Biochemist: The target is a DUF4174 domain-containing protein from Maribacter sp.

Target sequence: MNSLKIILLLIMMQSVYTNAQDLTDYTWKNRVLILYKNKSNIEEISSAVKEVKQNNIEFKERDLLVFIYEDGEFLNTSNKTINLRSPNTLPKSHEGYILIGKDGSIKLKELYPINLEHLFNRIDSMPMRKSEMKLNN

Starting minibinder: NDDAKKEVKAIVQRIMQRIWNFLKRLLDKISKDDGLSESEKAAAISIIQSFMEDLYPILLEAGAKLIQ

Predicted complex (target, then binder):
């Protein structure tokens, strides 16, 4: 086993001991779709959640997680509270949804209704996504 | 096979997270020592992000060659 393999193994062992504490713990691992929820968009977010659930395979293929953001708290698509902290860079309010890339930056900031075709096309245009697709090929 | 490719991807992602955390800690120290403005810190973060985005496909390709 050469020195590079040993170094990579040691790095992997060290990273096992870190604890997930906030949304930024997904950086370089997952893309994140944030669905903003308030009293005025209940029907729009209900429709968005339905579309998300209907496209589970496409989300999984893109390492794309979905969270609902309401009043400073994160919920899953079953409306259960998730213990996550938001980073300072996340808008505290928005009338729609946001895509966060694997680099942690906002890639889309759109109004409802959700457009999954546009969302997937945007993800598939990114260099990181293209390299992931080549790995599978 | 598919399991090996998933392991390569997971390993690369963990390497990326460790490098990212190291570079952010280094930037934080430089920022405190030299008194960087918020705009200077944001510019530095953007440069690190761009570097990491270029690194990701290189690591994926290297990992894919190891499992051939």

Structural biologist: Every structure and outcome here is predicted by computer, with nothing measured in a lab.

Biochemist: So if I change the binder's Gln13 to Trp, Met16 to Tyr and Tyr56 to Ile, does binding go down?

Structural biologist: Yes, predicted binding drops sharply. In the parent, our starting design, Gln13 rests against the target's Lys29 and Met16 against its Trp28, while Tyr56 hydrogen-bonds to its Lys102 and Glu132. The new design cannot be placed reliably, and no single substitution can take the blame.

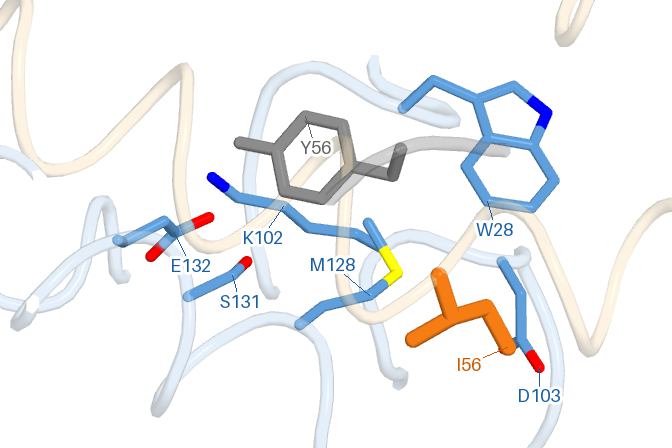
Tyr56 to Ile overlaid on the parent's pose, with the old side chain gray, the new one orange, and target residues including Lys102 and Glu132 blue. Throughout, dashed lines are the polar contacts of just the one model drawn; the text follows the consensus of the predictions, so the two can differ.

Biochemist: Is Glu53 to Asp harmful or helpful to the complex?

Structural biologist: Very harmful, by prediction. Glu53 lies against the target's Trp28 and Asp103, despite the latter's like charge. Asp keeps that charge but is one carbon shorter, and no convincing complex emerges, so reach probably matters.

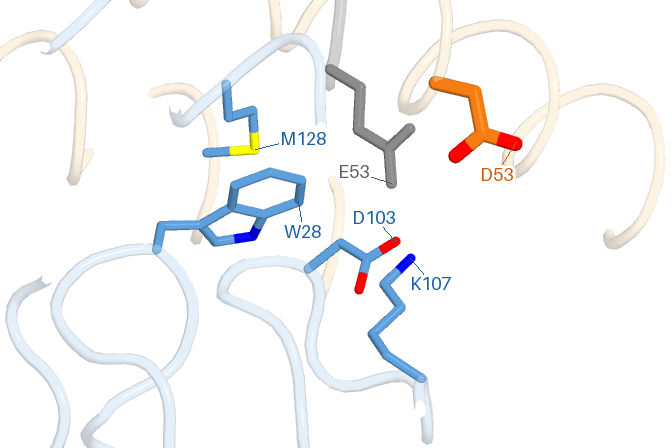
Glu53 to Asp on the parent's pose, near target Trp28 and Asp103.

Biochemist: If the Leu60 to Phe design were made, would it lose its grip?

Structural biologist: Yes, its modelled grip loosens greatly. Leu60 fits against the target's Ser131 and Glu132. With Phe the binding position becomes uncertain, perhaps because a rigid ring is too bulky against that target helix.

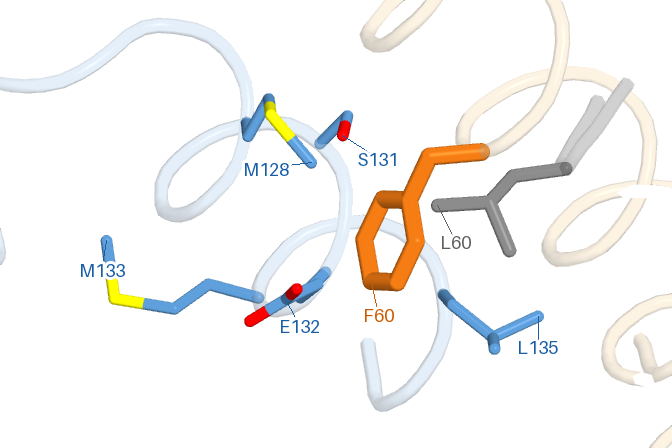
Leu60 to Phe on the parent's pose, near target Ser131, Glu132 and Leu135.

Biochemist: Does the Met16 to Phe design lose affinity?

Structural biologist: Yes, much of the predicted affinity is lost. Met16 leans on the target's Trp28, whereas the Phe design finds no dependable placement. A flexible chain may mould to that tryptophan better than another ring does.

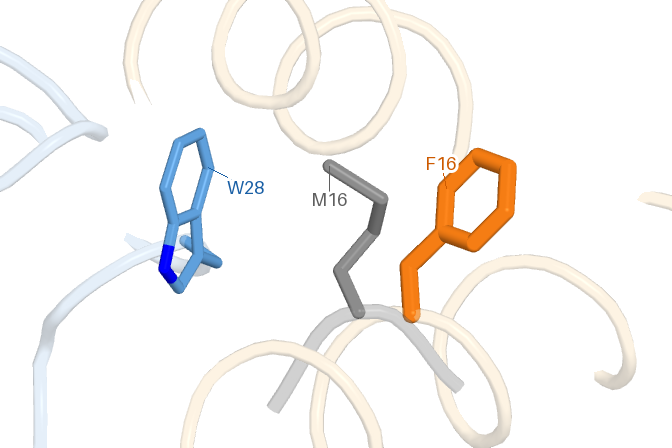
Met16 to Phe on the parent's pose, beside target Trp28.

Biochemist: Does Tyr56 to Ile alone reduce affinity?

Structural biologist: Yes, it reduces computed affinity severely. Besides making its hydrogen bonds, Tyr56 presses against the target's Met128 and Glu132. Ile lacks both the hydroxyl and the reach, which may explain why no clear binding mode remains.

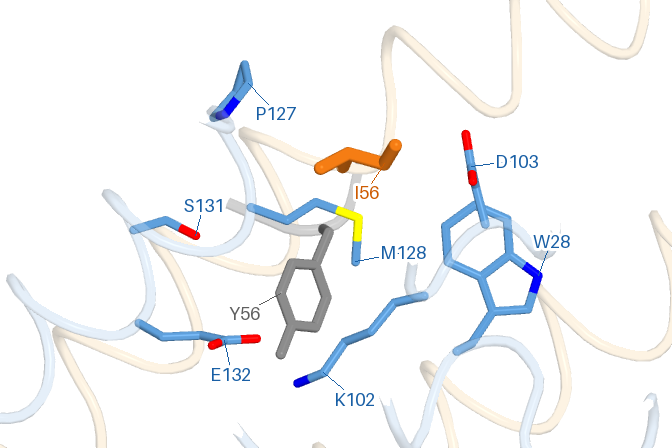
Tyr56 to Ile on the parent's pose, near target Lys102, Met128 and Glu132.

Biochemist: True or false: the Pro57 to Ile design binds less tightly than the parent.

Structural biologist: False; it is predicted to bind far more tightly. Pro57 only grazes the target's Ser131, while Ile nestles against its Pro127, Met128 and Ser131. Binder Glu53 also trades target Asp103 for Met128, and binder Lys5 loses a backbone hydrogen bond to target Leu135. Added hydrophobic contact is the likely benefit, and removing proline may steady the binder's second helix. This becomes the parent.

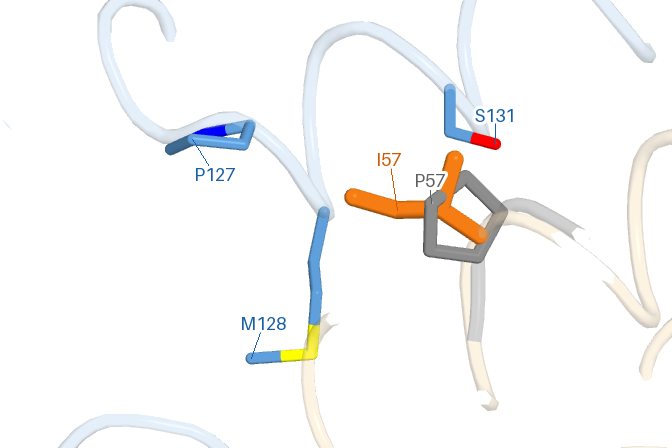
Pro57 to Ile with target Pro127, Met128 and Ser131.

Biochemist: If I introduce Ala64 to Arg, does binding go down?

Structural biologist: No, predicted binding holds steady. Ala64 hardly reaches the target's Leu135, and Arg lies along both that residue and its neighbour Lys134. The extra contact brings no evident gain, so the parent stays.

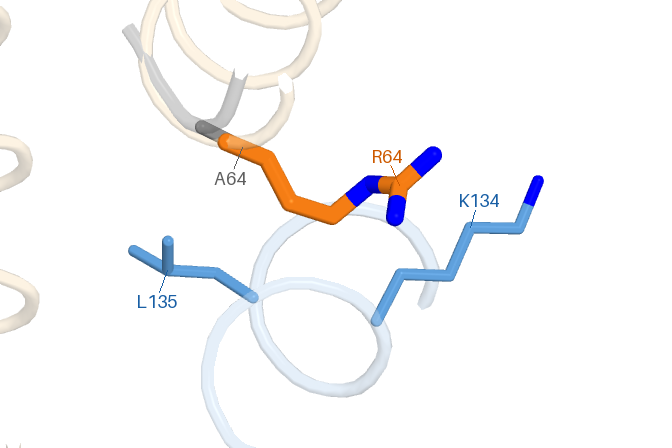
Ala64 to Arg with target Lys134 and Leu135.

Biochemist: Are Lys5 to Ile, Gln17 to Asp and Gln49 to Met together harmful or helpful?

Structural biologist: Harmful, in the prediction. Each removes hydrogen bonding to the target's backbone: from Lys5 to its Asn136, from Gln17 to its Asp25 and Thr27, and from Gln49 to its Asp103. Ile5 still touches target Leu135, Asp17 forms a salt bridge with target Lys29, and Met49 meets target Trp28. Even with new contacts elsewhere, these apparently fail to compensate.

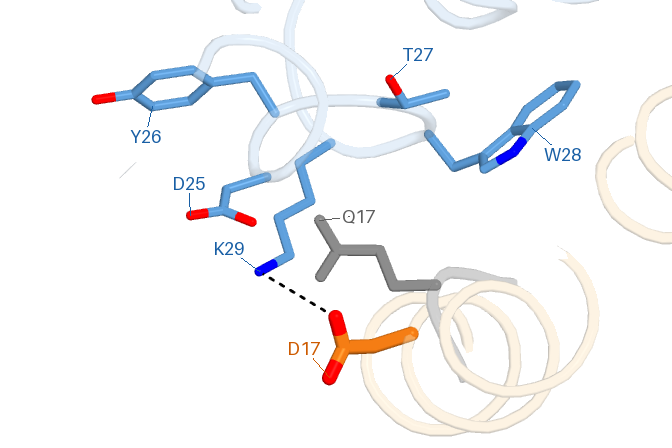
Gln17 to Asp with target Asp25, Thr27 and Lys29.

Biochemist: Would a design with Asp3 to Glu, Met16 to Ala and Ser50 to Glu lose its grip?

Structural biologist: Yes, its expected grip is much looser. Of the original residues, only Met16 consistently touches the target, at Trp28, and the new design has no trustworthy placement. Shortening Met16 is the natural suspect, though it is not isolated here.

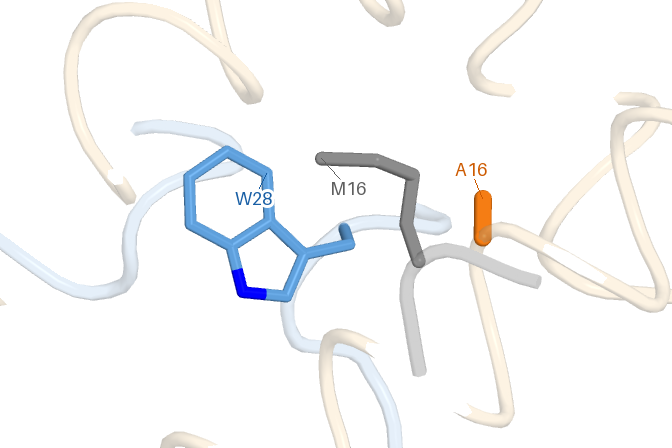
Met16 to Ala on the parent's pose, beside target Trp28.

Biochemist: Is affinity lost with Val8 to Gln, Gln17 to Leu and Ala64 to Ile?

Structural biologist: Yes, the predicted loss is large. Val8 sits against the target's Leu135, which Ala64 just brushes, and Gln17 bonds to the target's backbone. The new contacts are too uncertain to read, but Gln8 makes a hydrophobic contact polar and the Leu17 side chain cannot hydrogen-bond. Either could contribute.

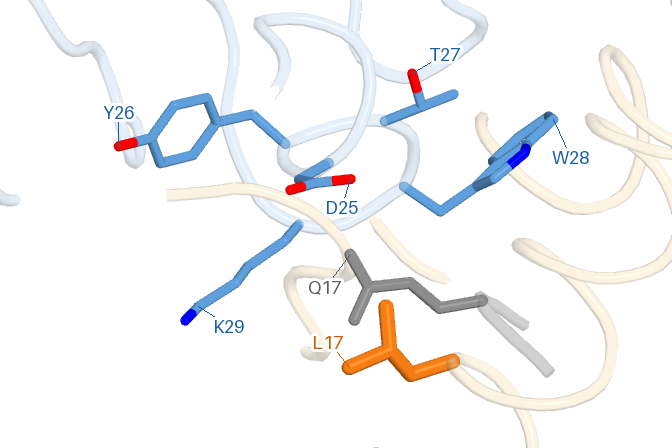
Gln17 to Leu on the parent's pose, near target Asp25 and Thr27.

Biochemist: Do Gln13 to Tyr, Gln49 to Arg and Met52 to Trp reduce affinity?

Structural biologist: Yes, modelled affinity falls steeply. Position 13 leaves the target's Lys29 for its Trp28 and Leu135. Arg49 keeps the bond to target Asp103 and reaches Ser105. Trp52 keeps target Trp28, adding Asp103 and a backbone bond to Lys102. However, the binder shifts, gaining some contacts but losing Lys5's hold on target Leu135 and Asn136 and Lys9's salt bridge to target Asp63. The added bulk may push it out of register.

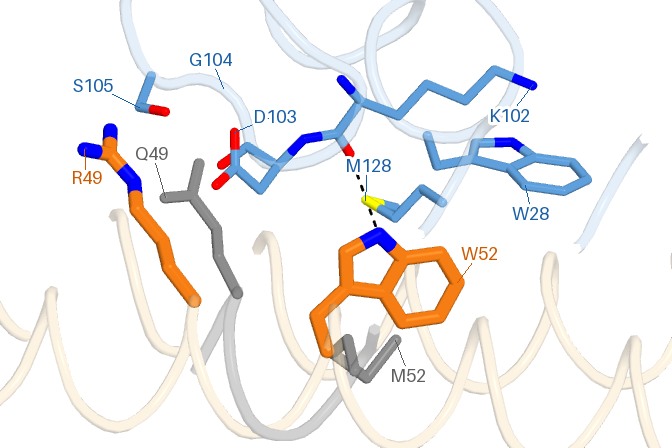
Gln49 to Arg and Met52 to Trp near target Trp28, Lys102 and Asp103, with the parent overlaid on the new pose.

Biochemist: True or false: with Lys41 to Tyr, Gln49 to Arg and Ala64 to Arg, the design binds less tightly.

Structural biologist: False; predicted binding is tighter. Gln49 bonds to the backbone of target Asp103, while Arg49 also bonds to that of Gly104 and touches Ser105. A long, positive donor plausibly suits this acidic loop. Arg64 again meets target Lys134 and Leu135, and position 41 makes no lasting contact either way. Since Arg64 alone is neutral, Arg49 seems the likeliest contributor, but nothing isolates it. All three carry forward into the new parent.

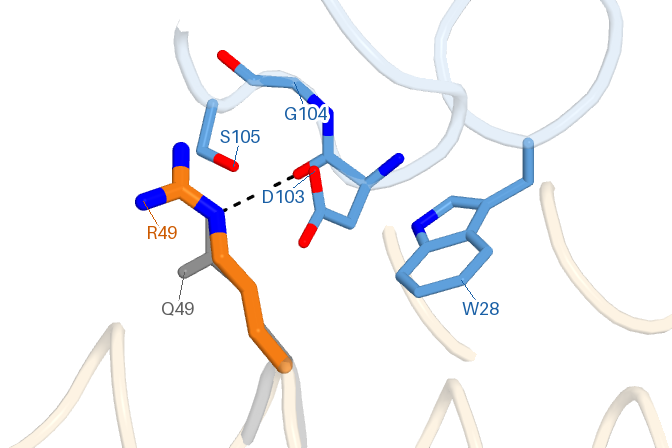
Gln49 to Arg with target Asp103, Gly104 and Ser105.

Biochemist: So if I introduce Glu53 to Asp, Tyr56 to His and Ile57 to Leu, does binding go down?

Structural biologist: Yes, computed binding drops a long way. Asp53 touches the target's Pro127 instead of Met128. His56 keeps target Met128 but loses the bonds to Lys102 and Glu132, and Leu57 retains only target Ser131. Binder Leu60 also loses target Glu132. Together they seem to thin the packing along the target's helix.

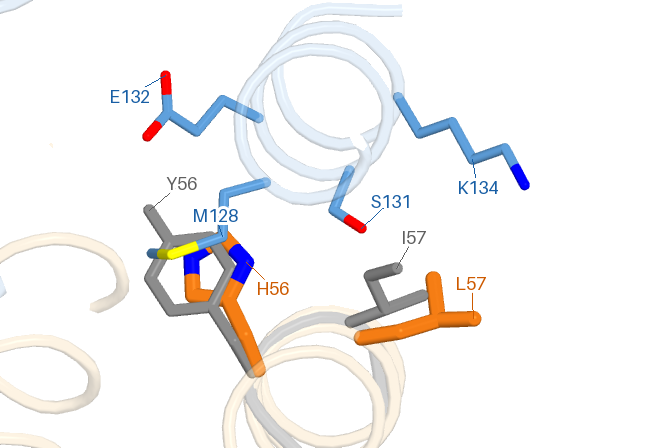
Tyr56 to His and Ile57 to Leu near target Met128, Ser131 and Glu132, with the parent overlaid on the new pose.

Biochemist: Is reverting Ile57 to Pro harmful or helpful?

Structural biologist: Harmful to predicted binding. Proline gives up the target's Pro127 and Met128 and only skims Ser131, while binder Glu53 loses target Met128. That supports the idea that Ile57 fills useful space.

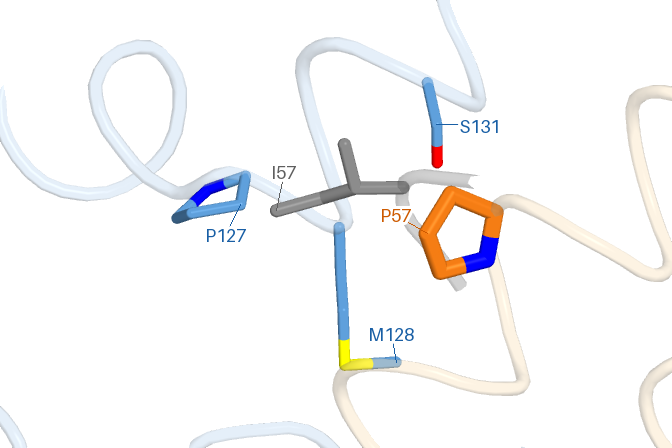
Ile57 to Pro with target Pro127, Met128 and Ser131.

Biochemist: Would Asn21 to Lys loosen the binder's grip?

Structural biologist: No, its expected grip stays about the same. Neither side chain on this part of the first helix engages the target steadily. The parent keeps Asn21.

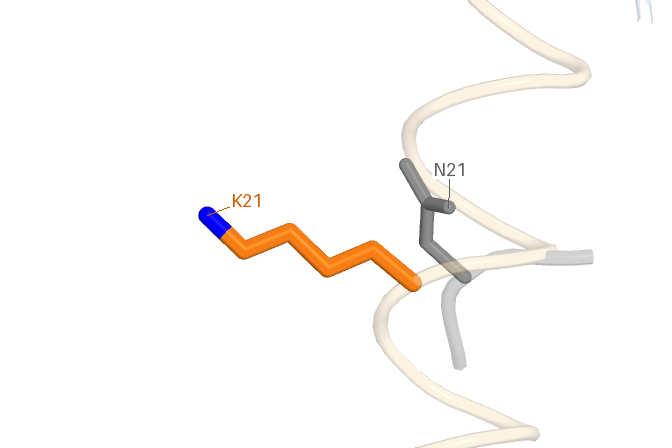
Asn21 to Lys, with no target residue close enough to draw.

Biochemist: Does the Ala10 to Glu design lose affinity?

Structural biologist: No, predicted affinity is preserved. Neither residue makes a stable target contact from the first helix, so the added charge probably faces solvent. The parent is unchanged.

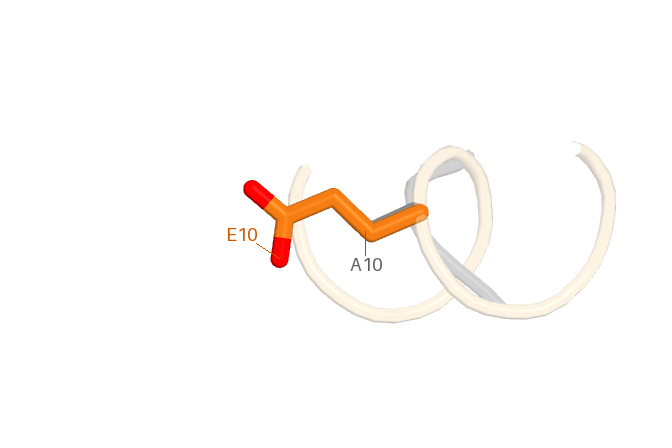
Ala10 to Glu, with no target residue nearby.

Biochemist: Does Leu66 to Ala reduce affinity?

Structural biologist: No, it leaves computed affinity roughly as is. Position 66, late in the second helix, has no persistent target contact before or after trimming. Leu66 stays.

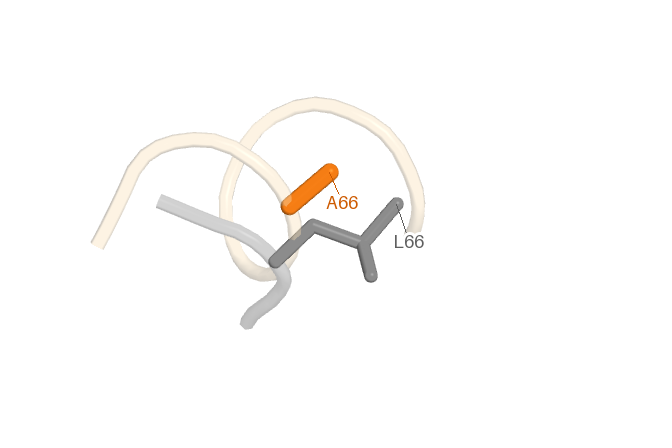
Leu66 to Ala, with no target residue in range.

Biochemist: True or false: Lys5 to Arg, Met16 to Pro and Arg64 to Gln together weaken binding.

Structural biologist: True, predicted binding is far weaker. Arg5 still meets target Leu135 and Asn136, its backbone bond moving to Leu135. Pro16 still touches target Trp28, and Gln64 keeps its predecessor's contacts while adding a backbone bond to target Lys134. The contacts do not explain the loss. Proline in the middle of the first helix may destabilize it, though the other substitutions could contribute.

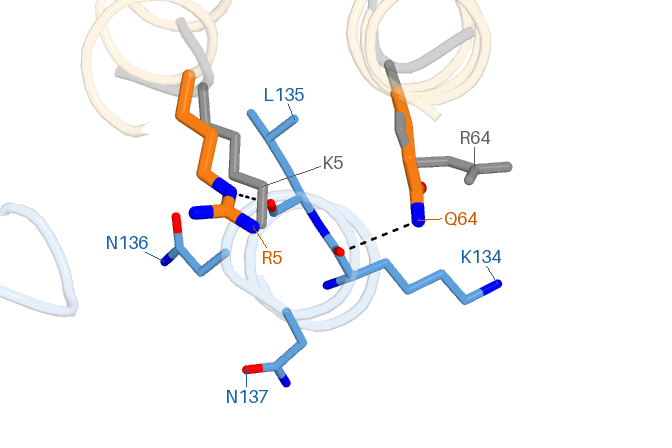
Lys5 to Arg and Arg64 to Gln near target Lys134, Leu135 and Asn136, with the parent overlaid on the new pose.

Biochemist: If I introduce Asn1 to Ser, does binding go down?

Structural biologist: No, modelled binding holds steady. This residue sits in the loop at the binder's tip, without a regular target partner in either form. The substitution is not kept.

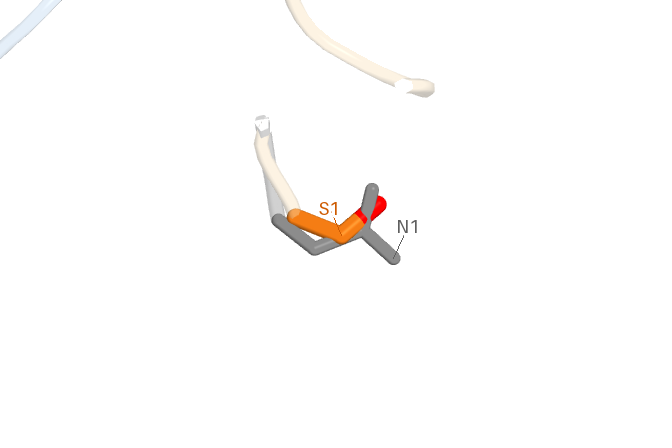
Asn1 to Ser, with no target residue close by.

Biochemist: Which design comes out best overall?

Structural biologist: The one carrying Lys41 to Tyr, Gln49 to Arg, Pro57 to Ile and Ala64 to Arg. It is predicted to bind far better than the start, with a confidently modelled interface.

Its sequence: NDDAKKEVKAIVQRIMQRIWNFLKRLLDKISKDDGLSESEYAAAISIIRSFMEDLYIILLEAGRKLIQ

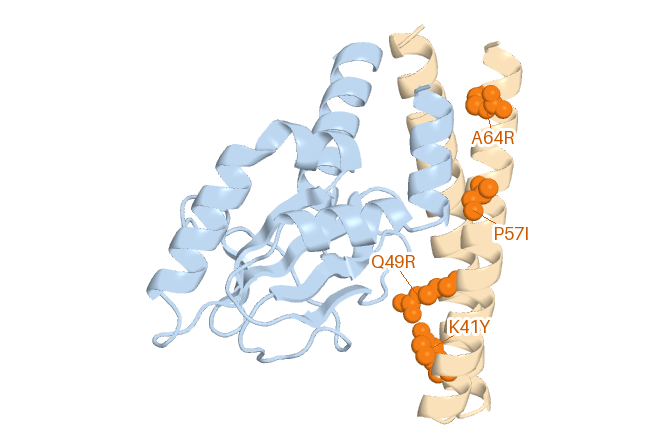
The final complex, with the target pale blue, the binder pale orange and side chains that differ from the start as orange spheres.

Biochemist: What does this target want from a binder?

Structural biologist: On the binder's second helix, the predictions favor hydrophobic Ile57 against the target's Pro127, Met128 and Ser131. Around it they favor Glu53 for its reach, Tyr56 for its ring and hydroxyl, and Leu60 over a bulkier aromatic. A long hydrogen-bond donor, Arg49, appears to suit the target's Asp103 loop, while position 64 accepts Ala or Arg.

Around the target's Trp28, they favor flexible Met16, accompanied by Trp20 and Met52. The first helix also supplies Lys5 and Gln17 as donors to the target's backbone, Val8 against its Leu135, and Lys9 opposite its Asp63.

The predictions argue against proline at 57, Phe at 16 or 60, and shorter side chains at 53 or 56. Combined substitutions also caution against stripping backbone hydrogen bonds or adding large rings at 13 and 52. The changes tried outside the interface, at 1, 10, 21 and 66, make little predicted difference.